The target is a replication factor A C-terminal domain-containing protein from Capsicum.

Target sequence: MTVFILARNPRRYRKNPSLSQSIAFKSRLNAACASNYERLSQTSSQQCYSITDELAKGIVPFKYINDLIVCTEEASYWIAAKTVCFDLDHGWSYMACNKCIIKVEKDGNSFFCPKCNSEAKVVHRYRLQVRVMDGTGLITLLLWNSEVVQLIGKTAKELKEGLIDDDECSYPSELDDIVEKKLMFKVLVKESNIYKQDEVYKVLKFADDESLSRNIVILH

Starting binder: MRFDRRAIYQILFELLFAELRSLLELRKRGGISRREYRRIINALVDQILDFQRSFSDERYERRRRRFR

Structure prediction before any mutation:
């Protein structure tokens, strides 16, 4: 597969219109963020910053993925990316104690919570690694339960109950609903990303702002 | 002529999503299984990641040479 992609005259292939469109899109994104900030500040919300406020005020800067992966200091950044697929090597969910939310292991026919020091009632929670691209690079994002519930609109239990034990895929088809979805992600660059070349980035939050998502698509 | 890595990424991005759309359409029509779909996309992504890792390693090595 890679041989076919790279063998198609990679030295002579240029995307001059795409480069011009990328520059123009970045300008429009900045202008759209500034415009949305003006309108939001007129609503007099003073308790927290919106995503447009974080971008417009430079509180949390935007990066393309190829610039994110070479960061040398811990910080948070916004990225804009499309979902390609999932990294399911570590699964997509885990079982947690319903009281303290720590991961629990099966103990015979029941579950034991070492923190509660008792038999646990369990709840399924998401832990999902999602592979995303923005046309400059590819990274893996780590989404936890609240982010995935927000994205899918269903709990991990609901998806787990829908699985067929002999399904070779071993993951719920509802996860495929986010494939190709364009989102803004606030990601954390940690020491492991910088010094250990860990390619998985934790998501702090995300947004499905229709105007911002539409502007990102024009570049890519 | 020098090799433009950003242009290669743009090509890879467009080819991947064009292939993804084609495979999603085939899957909806029953032309491939979810298993086949997943295997093809994961293989393409793995190849892109391998290319990206070799590119990042070069930039990291050049940076270290400058500080010696």
């Amino acid at each position: 597969m890679t041989v076919f992609i790279l063998a198609r005259n990679p030295r002579r292939y240029r995307k001059n219109p795409s480069l011009s469109q990328s520059i123009a899109f970045k300008s429009r994104l900045n202008a759209a963020c500034a415009s949305n900030y003006e309108r939001l500040s007129q609503t007099s919300s003073q308790q927290c910053y919106s995503i447009t406020d974080e971008l417009a005020k430079g509180i949390v800067p935007f990066k393309y993925i190829n610039d994110l992966i070479v960061c040398t200091e811990e910080a948070s950044y916004w990225i804009a990316a499309k979902t390609v697929c999932f990294d399911l090597d570590h699964g997509w969910s885990y079982m947690a104690c319903n009281k303290c939310i720590i991961k629990v292991e099966k103990d015979g026919n029941s579950f034991f919570c070492p923190k509660c020091n008792s038999e646990a009632k369990v709840v399924h929670r998401y832990r999902l690694q999602v592979r995303v691209m923005d046309g400059t690079g590819l990274i893996t994002l780590l989404l936890w339960n609240s982010e995935v519930v927000q994205l899918i609109g269903k709990t991990a239990k609901e998806l787990k109950e829908g699985l067929i034990d002999d399904d070779e895929c071993s993951y719920p088809s509802e996860l495929d609903d986010i494939v190709e979805k364009k989102l803004m992600f606030k990601v954390l660059v940690k020491e492991s990303n910088i010094y250990k070349q860990d390619e998985v980035y934790k998501v702090l939050k995300f947004a499905d702002d229709e105007s911002l998502s539409r502007n990102i698509v024009i570049l890519h | 002529m020098r090799f433009d890595r950003r242009a290669i990424y743009q090509i890879l991005f467009e080819l991947l999503f064009a292939e993804l759309r084609s495979l999603l359409e085939l899957r909806k029509r029953g032309g491939i299984s979810r298993r086949e779909y997943r295997r093809i996309i994961n293989a393409l992504v793995d190849q892109i990641l391998d290319f990206q890792r070799s590119f990042s390693d070069e930039r990291y090595e050049r940076r270290r040479r400058r500080f010696r």

All structures here were computer-generated, and the binding effects were predicted from them rather than measured.

## Mutant 1

We began by changing the binder's phenylalanine 13 to glutamine and arginine 38 to methionine. Predicted binding was weaker. Phe13 had lain against the target's Met133, Asp134 and Gly135, whereas glutamine hydrogen-bonded to the Thr136 backbone. Met38 kept the target's Tyr171 but traded Leu88 for Cys85 and Phe86. The binder docked differently, which obscured each swap's role.

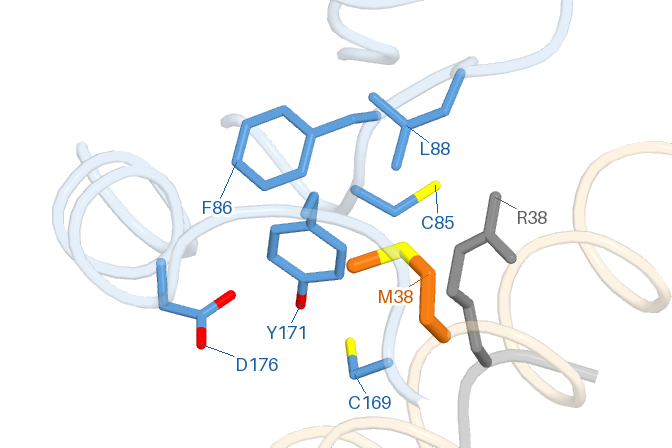
Arginine 38 to methionine near the target's Cys85, Phe86, Leu88 and Tyr171, with the old side chain gray, the new orange and target residues blue. Dashes in these pictures mark polar contacts in a single prediction; the text counts only contacts that most of the models share.

## Mutant 2

Phenylalanine 51 to tryptophan with glutamine 52 to leucine gave a large predicted loss. Neither ring at 51 engaged the target. Gln52 had hydrogen-bonded to the backbone of target Leu138, which leucine cannot do, and Leu52 rested on Gly137 instead. That missing bond may have mattered.

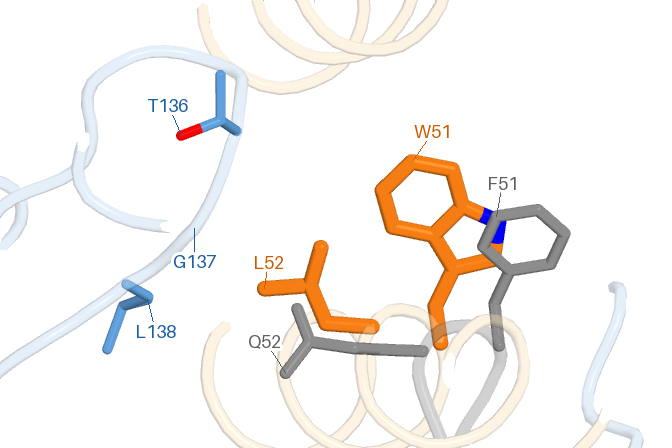
Glutamine 52 to leucine and phenylalanine 51 to tryptophan, with target Thr136, Gly137 and Leu138.

## Mutant 3

Next came leucine 12 to tryptophan, phenylalanine 13 to aspartate, phenylalanine 17 to serine and asparagine 42 to phenylalanine. The set was predicted to be severely damaging. Both original phenylalanines had covered the target's Met133, but Asp13 only grazed it and Ser17 hydrogen-bonded to Lys82 instead. Trp12 lost target Ile5, while Phe42 met Cys85. Small polar residues probably covered this greasy patch poorly.

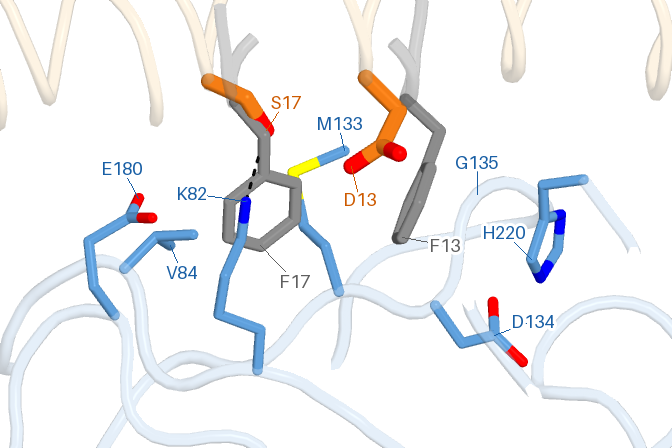
Phenylalanine 17 to serine and phenylalanine 13 to aspartate, with target Lys82, Val84 and Met133.

## Mutant 4

Arginine 35 to lysine and tyrosine 37 to methionine were predicted to be neutral. Lysine gave up arginine's salt bridge to target Glu168, and methionine lost a faint touch on Val179. Both contacts seemed dispensable.

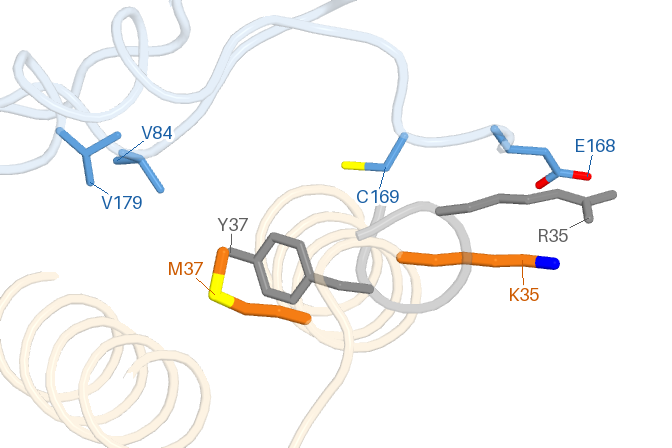
Arginine 35 to lysine and tyrosine 37 to methionine, with target Glu168, Cys169 and Val179.

## Mutant 5

We then tried leucine 20 to arginine, arginine 38 to alanine, leucine 44 to methionine and serine 56 to alanine, which were predicted to be tolerated. Arg20 stayed against target Val179 and added a salt bridge to Glu180. Ala38 still reached the target's Tyr171, suggesting that arginine was not essential there. Positions 44 and 56 lost only marginal contacts.

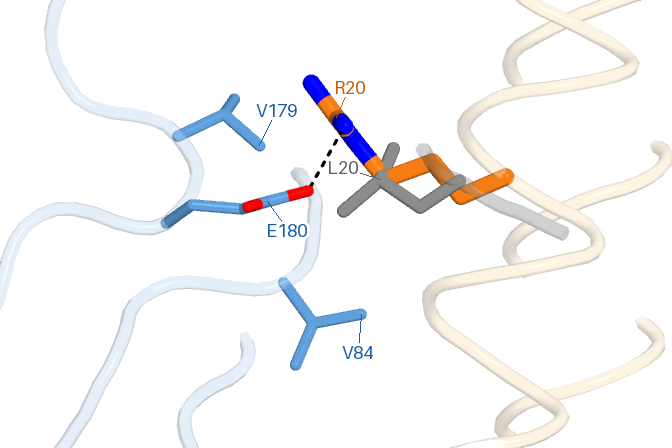
Leucine 20 to arginine, with target Val84, Val179 and Glu180.

## Mutant 6

For leucine 15 to asparagine, arginine 27 to glutamine, arginine 34 to phenylalanine and arginine 38 to glutamine, the predicted effect was negative. Arg27 and Arg34 had both paired with target Asp176, and Arg34 also with Asp167. Phe34 still lay against Tyr171 and Gln38 bonded to the Phe86 backbone, but neither supplied charge to this acidic stretch, a likely cost. Position 15 stayed clear of the target.

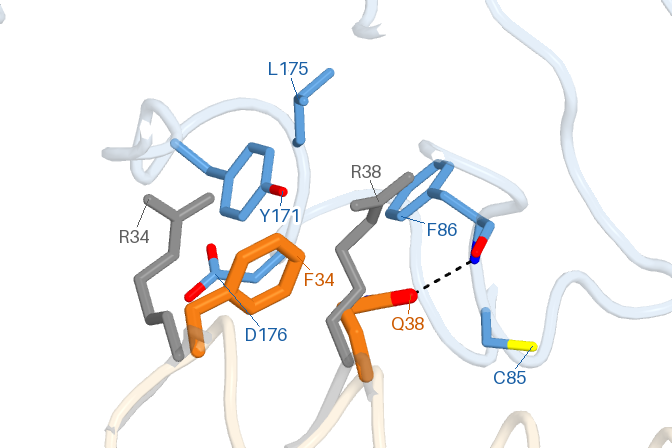
Arginine 34 to phenylalanine and arginine 38 to glutamine, with target Phe86, Tyr171 and Asp176.

## Mutant 7

Glutamine 47 to threonine plus arginine 59 to lysine left predicted binding about unchanged. Thr47 picked up the target's Phe4, and lysine leaned on Val70 as arginine had, so either long, basic side chain apparently served.

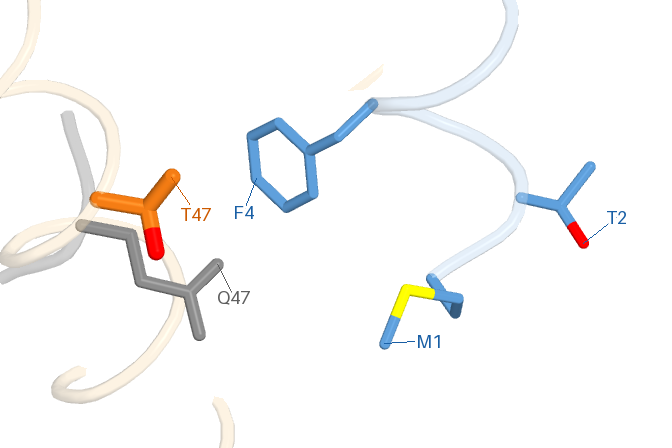
Glutamine 47 to threonine, with target Met1, Thr2 and Phe4.

## Mutant 8

Phenylalanine 3 to tyrosine, arginine 27 to tyrosine, arginine 34 to leucine and leucine 44 to alanine were together predicted to be deleterious. Tyr27 left the interface, and Leu34 kept only target Tyr171. Positions 3 and 44 had little contact to lose, so the vanished salt bridges to target Asp167 and Asp176 were again the likeliest cause.

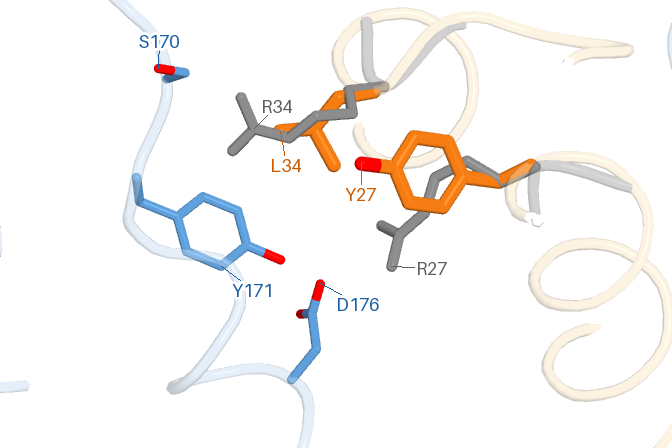
Arginine 34 to leucine and arginine 27 to tyrosine, with target Tyr171 and Asp176.

## Mutant 9

With glutamate 14 to alanine and serine 56 to aspartate, there was no clear predicted change. Position 14 had no lasting contact either way, and Asp56, like serine, merely brushed the target near Ile69.

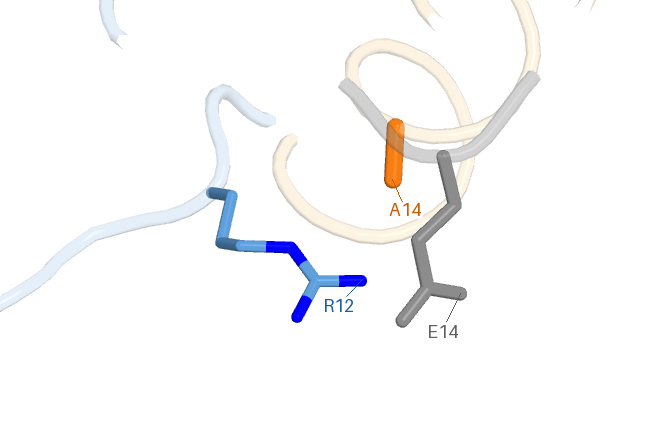
Glutamate 14 to alanine, with target Arg12.

## Mutant 10

Valine 45 to alanine, leucine 49 to phenylalanine, phenylalanine 51 to alanine and tyrosine 60 to arginine brought a predicted gain. Leu49 had touched only target Leu138, while phenylalanine also spread across Arg131, Ile139 and Glu199. Ala45, a helical turn away, kept Arg131 but released Leu138, perhaps making room for the ring. Where Tyr60 had skimmed target Gln197, arginine hydrogen-bonded to the Ile69 and Ile194 backbones. Position 51 remained out of contact.

The binder settled into a different pose, and no single swap could be credited. All four were carried forward in the new parent sequence.

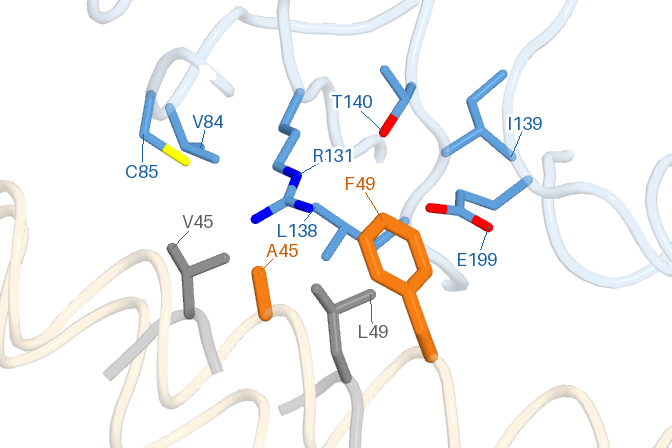
Leucine 49 to phenylalanine and valine 45 to alanine, with target Arg131, Leu138, Ile139 and Glu199.

## Mutant 11

After phenylalanine 17 to asparagine, arginine 53 to glutamine, serine 56 to arginine and arginine 60 to glutamine, predicted binding was much weaker. Phe17 had spanned target Met133, Thr136 and Gly137, but asparagine held only Met133. Gln53 lost the salt bridge to target Glu199, and Gln60 kept the Ile194 backbone bond while Arg56 took over Ile69. As in mutant 3, losing the ring at 17 plausibly contributed.

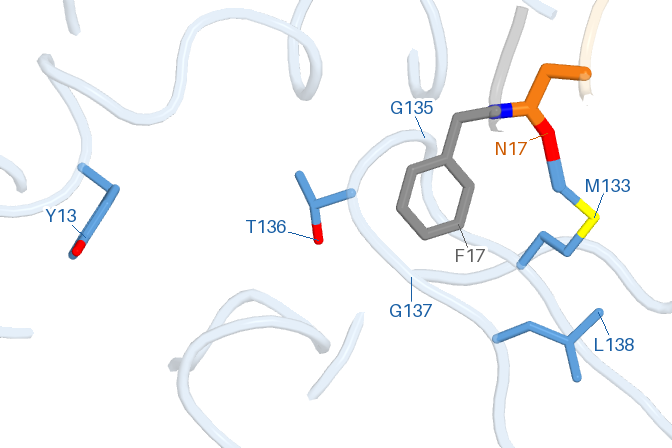
Phenylalanine 17 to asparagine, with target Met133, Thr136 and Gly137.

## Mutant 12

Asparagine 42 to valine and arginine 53 to serine produced a predicted loss. Asn42 had hydrogen-bonded to the target's Arg131 and Phe86 backbone, a job that valine's nonpolar side chain cannot do. Ser53 dropped arginine's contacts with target Gln197 and Glu199. Either swap could have been responsible.

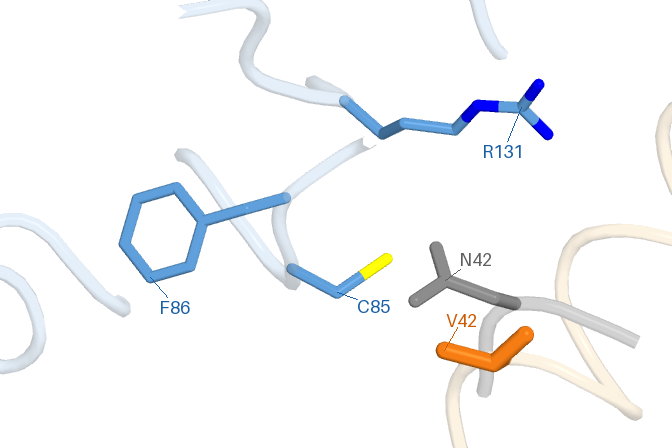
Asparagine 42 to valine, with target Cys85, Phe86 and Arg131.

## Mutant 13

The predicted effect of arginine 34 to glutamine, alanine 45 to isoleucine, aspartate 46 to glutamate and aspartate 57 to serine was negative. Gln34 lost the salt bridges to target Asp167 and Asp176, and Ser57 the hydrogen bond to Gln197. Glu46 preserved the pairing with target Arg131. Ile45 touched more of the target, but binder Asn42 lost its hydrogen bonds, possibly through crowding.

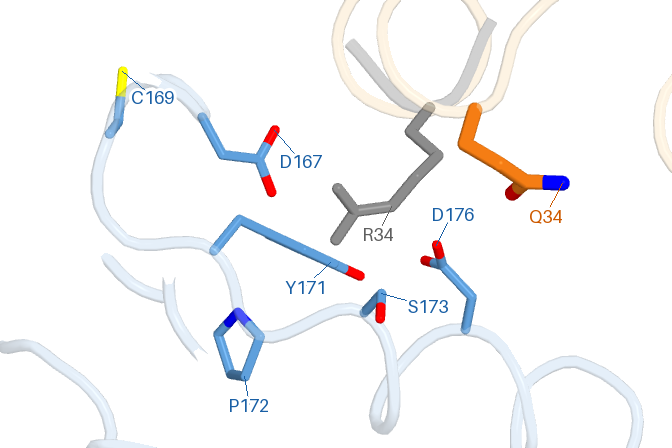
Arginine 34 to glutamine, with target Asp167, Tyr171 and Asp176.

## Mutant 14

Arginine 27 to histidine with phenylalanine 49 to lysine was predicted to be damaging. Histidine lost arginine's bond to the backbone of target Asp176. Lys49 paired with target Glu199, but abandoned Leu138 and Ile139 and sat near the like-charged Arg131. An uncharged ring seemed the better fit there.

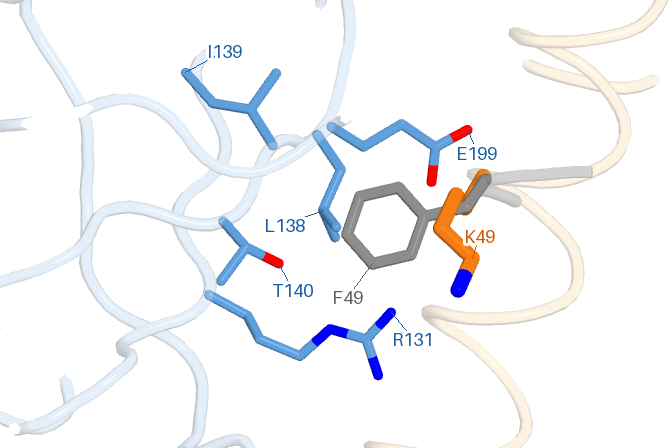
Phenylalanine 49 to lysine, with target Arg131, Leu138, Ile139 and Glu199.

## Mutant 15

Aspartate 46 to glutamate and phenylalanine 55 to tyrosine were predicted to be beneficial. Glu46 kept the salt bridge to target Arg131, though it approached the like-charged Glu199. Tyr55 settled against target Val70, where phenylalanine had made no lasting contact. That added packing may explain the result, but neither swap was tested alone. Both joined the parent sequence.

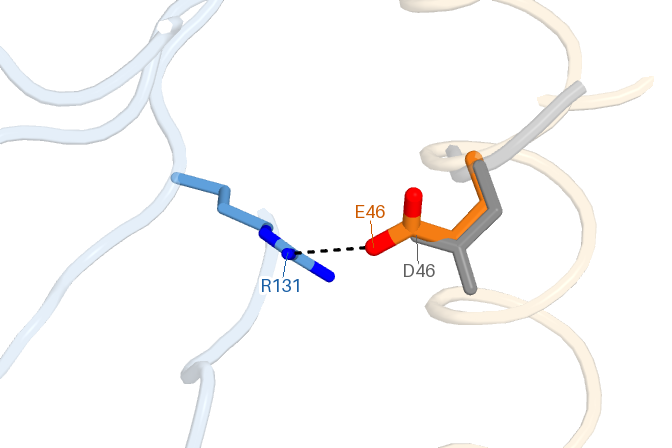
Aspartate 46 to glutamate, with target Arg131.

## Mutant 16

Isoleucine 11 to phenylalanine, leucine 15 to phenylalanine, leucine 24 to lysine and asparagine 42 to glutamine led to a large predicted loss. Neither new ring engaged the target. Lys24 exchanged packing on target Val84 and Glu180 for a salt bridge to Glu180. The longer Gln42 kept the Phe86 backbone bond but missed Arg131. The binder shifted and its Phe17 slipped off Thr136 and Gly137, so several small disruptions may have added up.

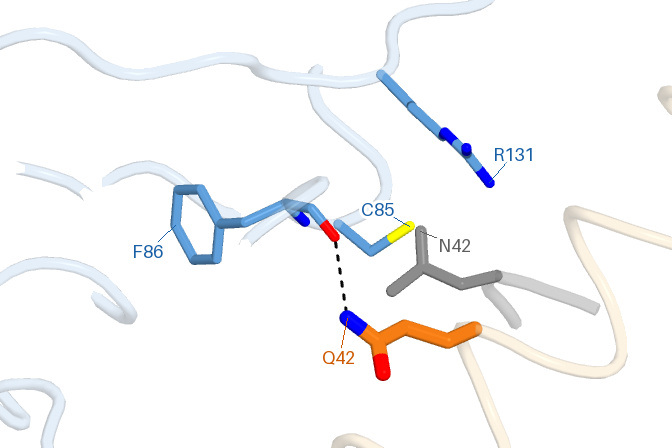
Asparagine 42 to glutamine, with target Cys85, Phe86 and Arg131.

## Mutant 17

Lysine 28 to arginine, isoleucine 48 to valine, arginine 53 to asparagine and serine 56 to valine were predicted to be neutral. Arg28 paired with target Glu180 but neared the positive Lys82. Val48 retained target Leu138, and Val56 nestled against Ile69 and Gln197. Asn53 still touched Gln197 but lost the Glu199 salt bridge, which was therefore either dispensable or compensated.

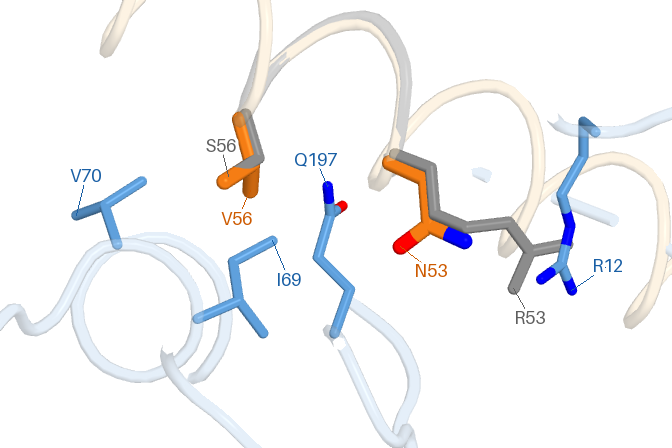
Serine 56 to valine and arginine 53 to asparagine, with target Ile69, Val70 and Gln197.

## What the target wants

The best predicted design was mutant 15, which included the swaps of mutant 10.

Final binder: MRFDRRAIYQILFELLFAELRSLLELRKRGGISRREYRRIINALAEQIFDAQRSYSDERRERRRRRFR

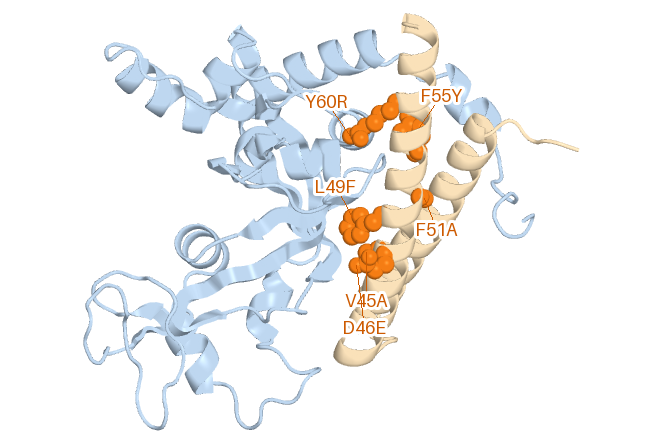
The final complex, with the target pale blue, the binder pale orange and side chains differing from the start as orange spheres.

Since swaps always came in groups, these preferences are inferences. On the binder's first helix, the predictions favored nonpolar cover over target Val84 and Met133, from Phe17 in particular, supported by Leu20 and Leu24. They favored arginines at binder positions 27 and 34, facing the acidic stretch around target Asp176.

Along the second helix, they favored Asn42 to bridge the target's Phe86 backbone and Arg131, a small residue at 45, an acid at 46, and Phe49 over target Leu138 and Ile139. Further on, they favored Gln52 and Arg60 for hydrogen bonds to the target backbone, and Tyr55 against target Val70. Binder positions 35, 38, 56 and 59 appeared more forgiving.

The predictions argued against small polar residues at binder positions 13 and 17, removing the arginine at 27 or 34, replacing Asn42, and giving up nonpolar packing for a lysine salt bridge at 24 or 49.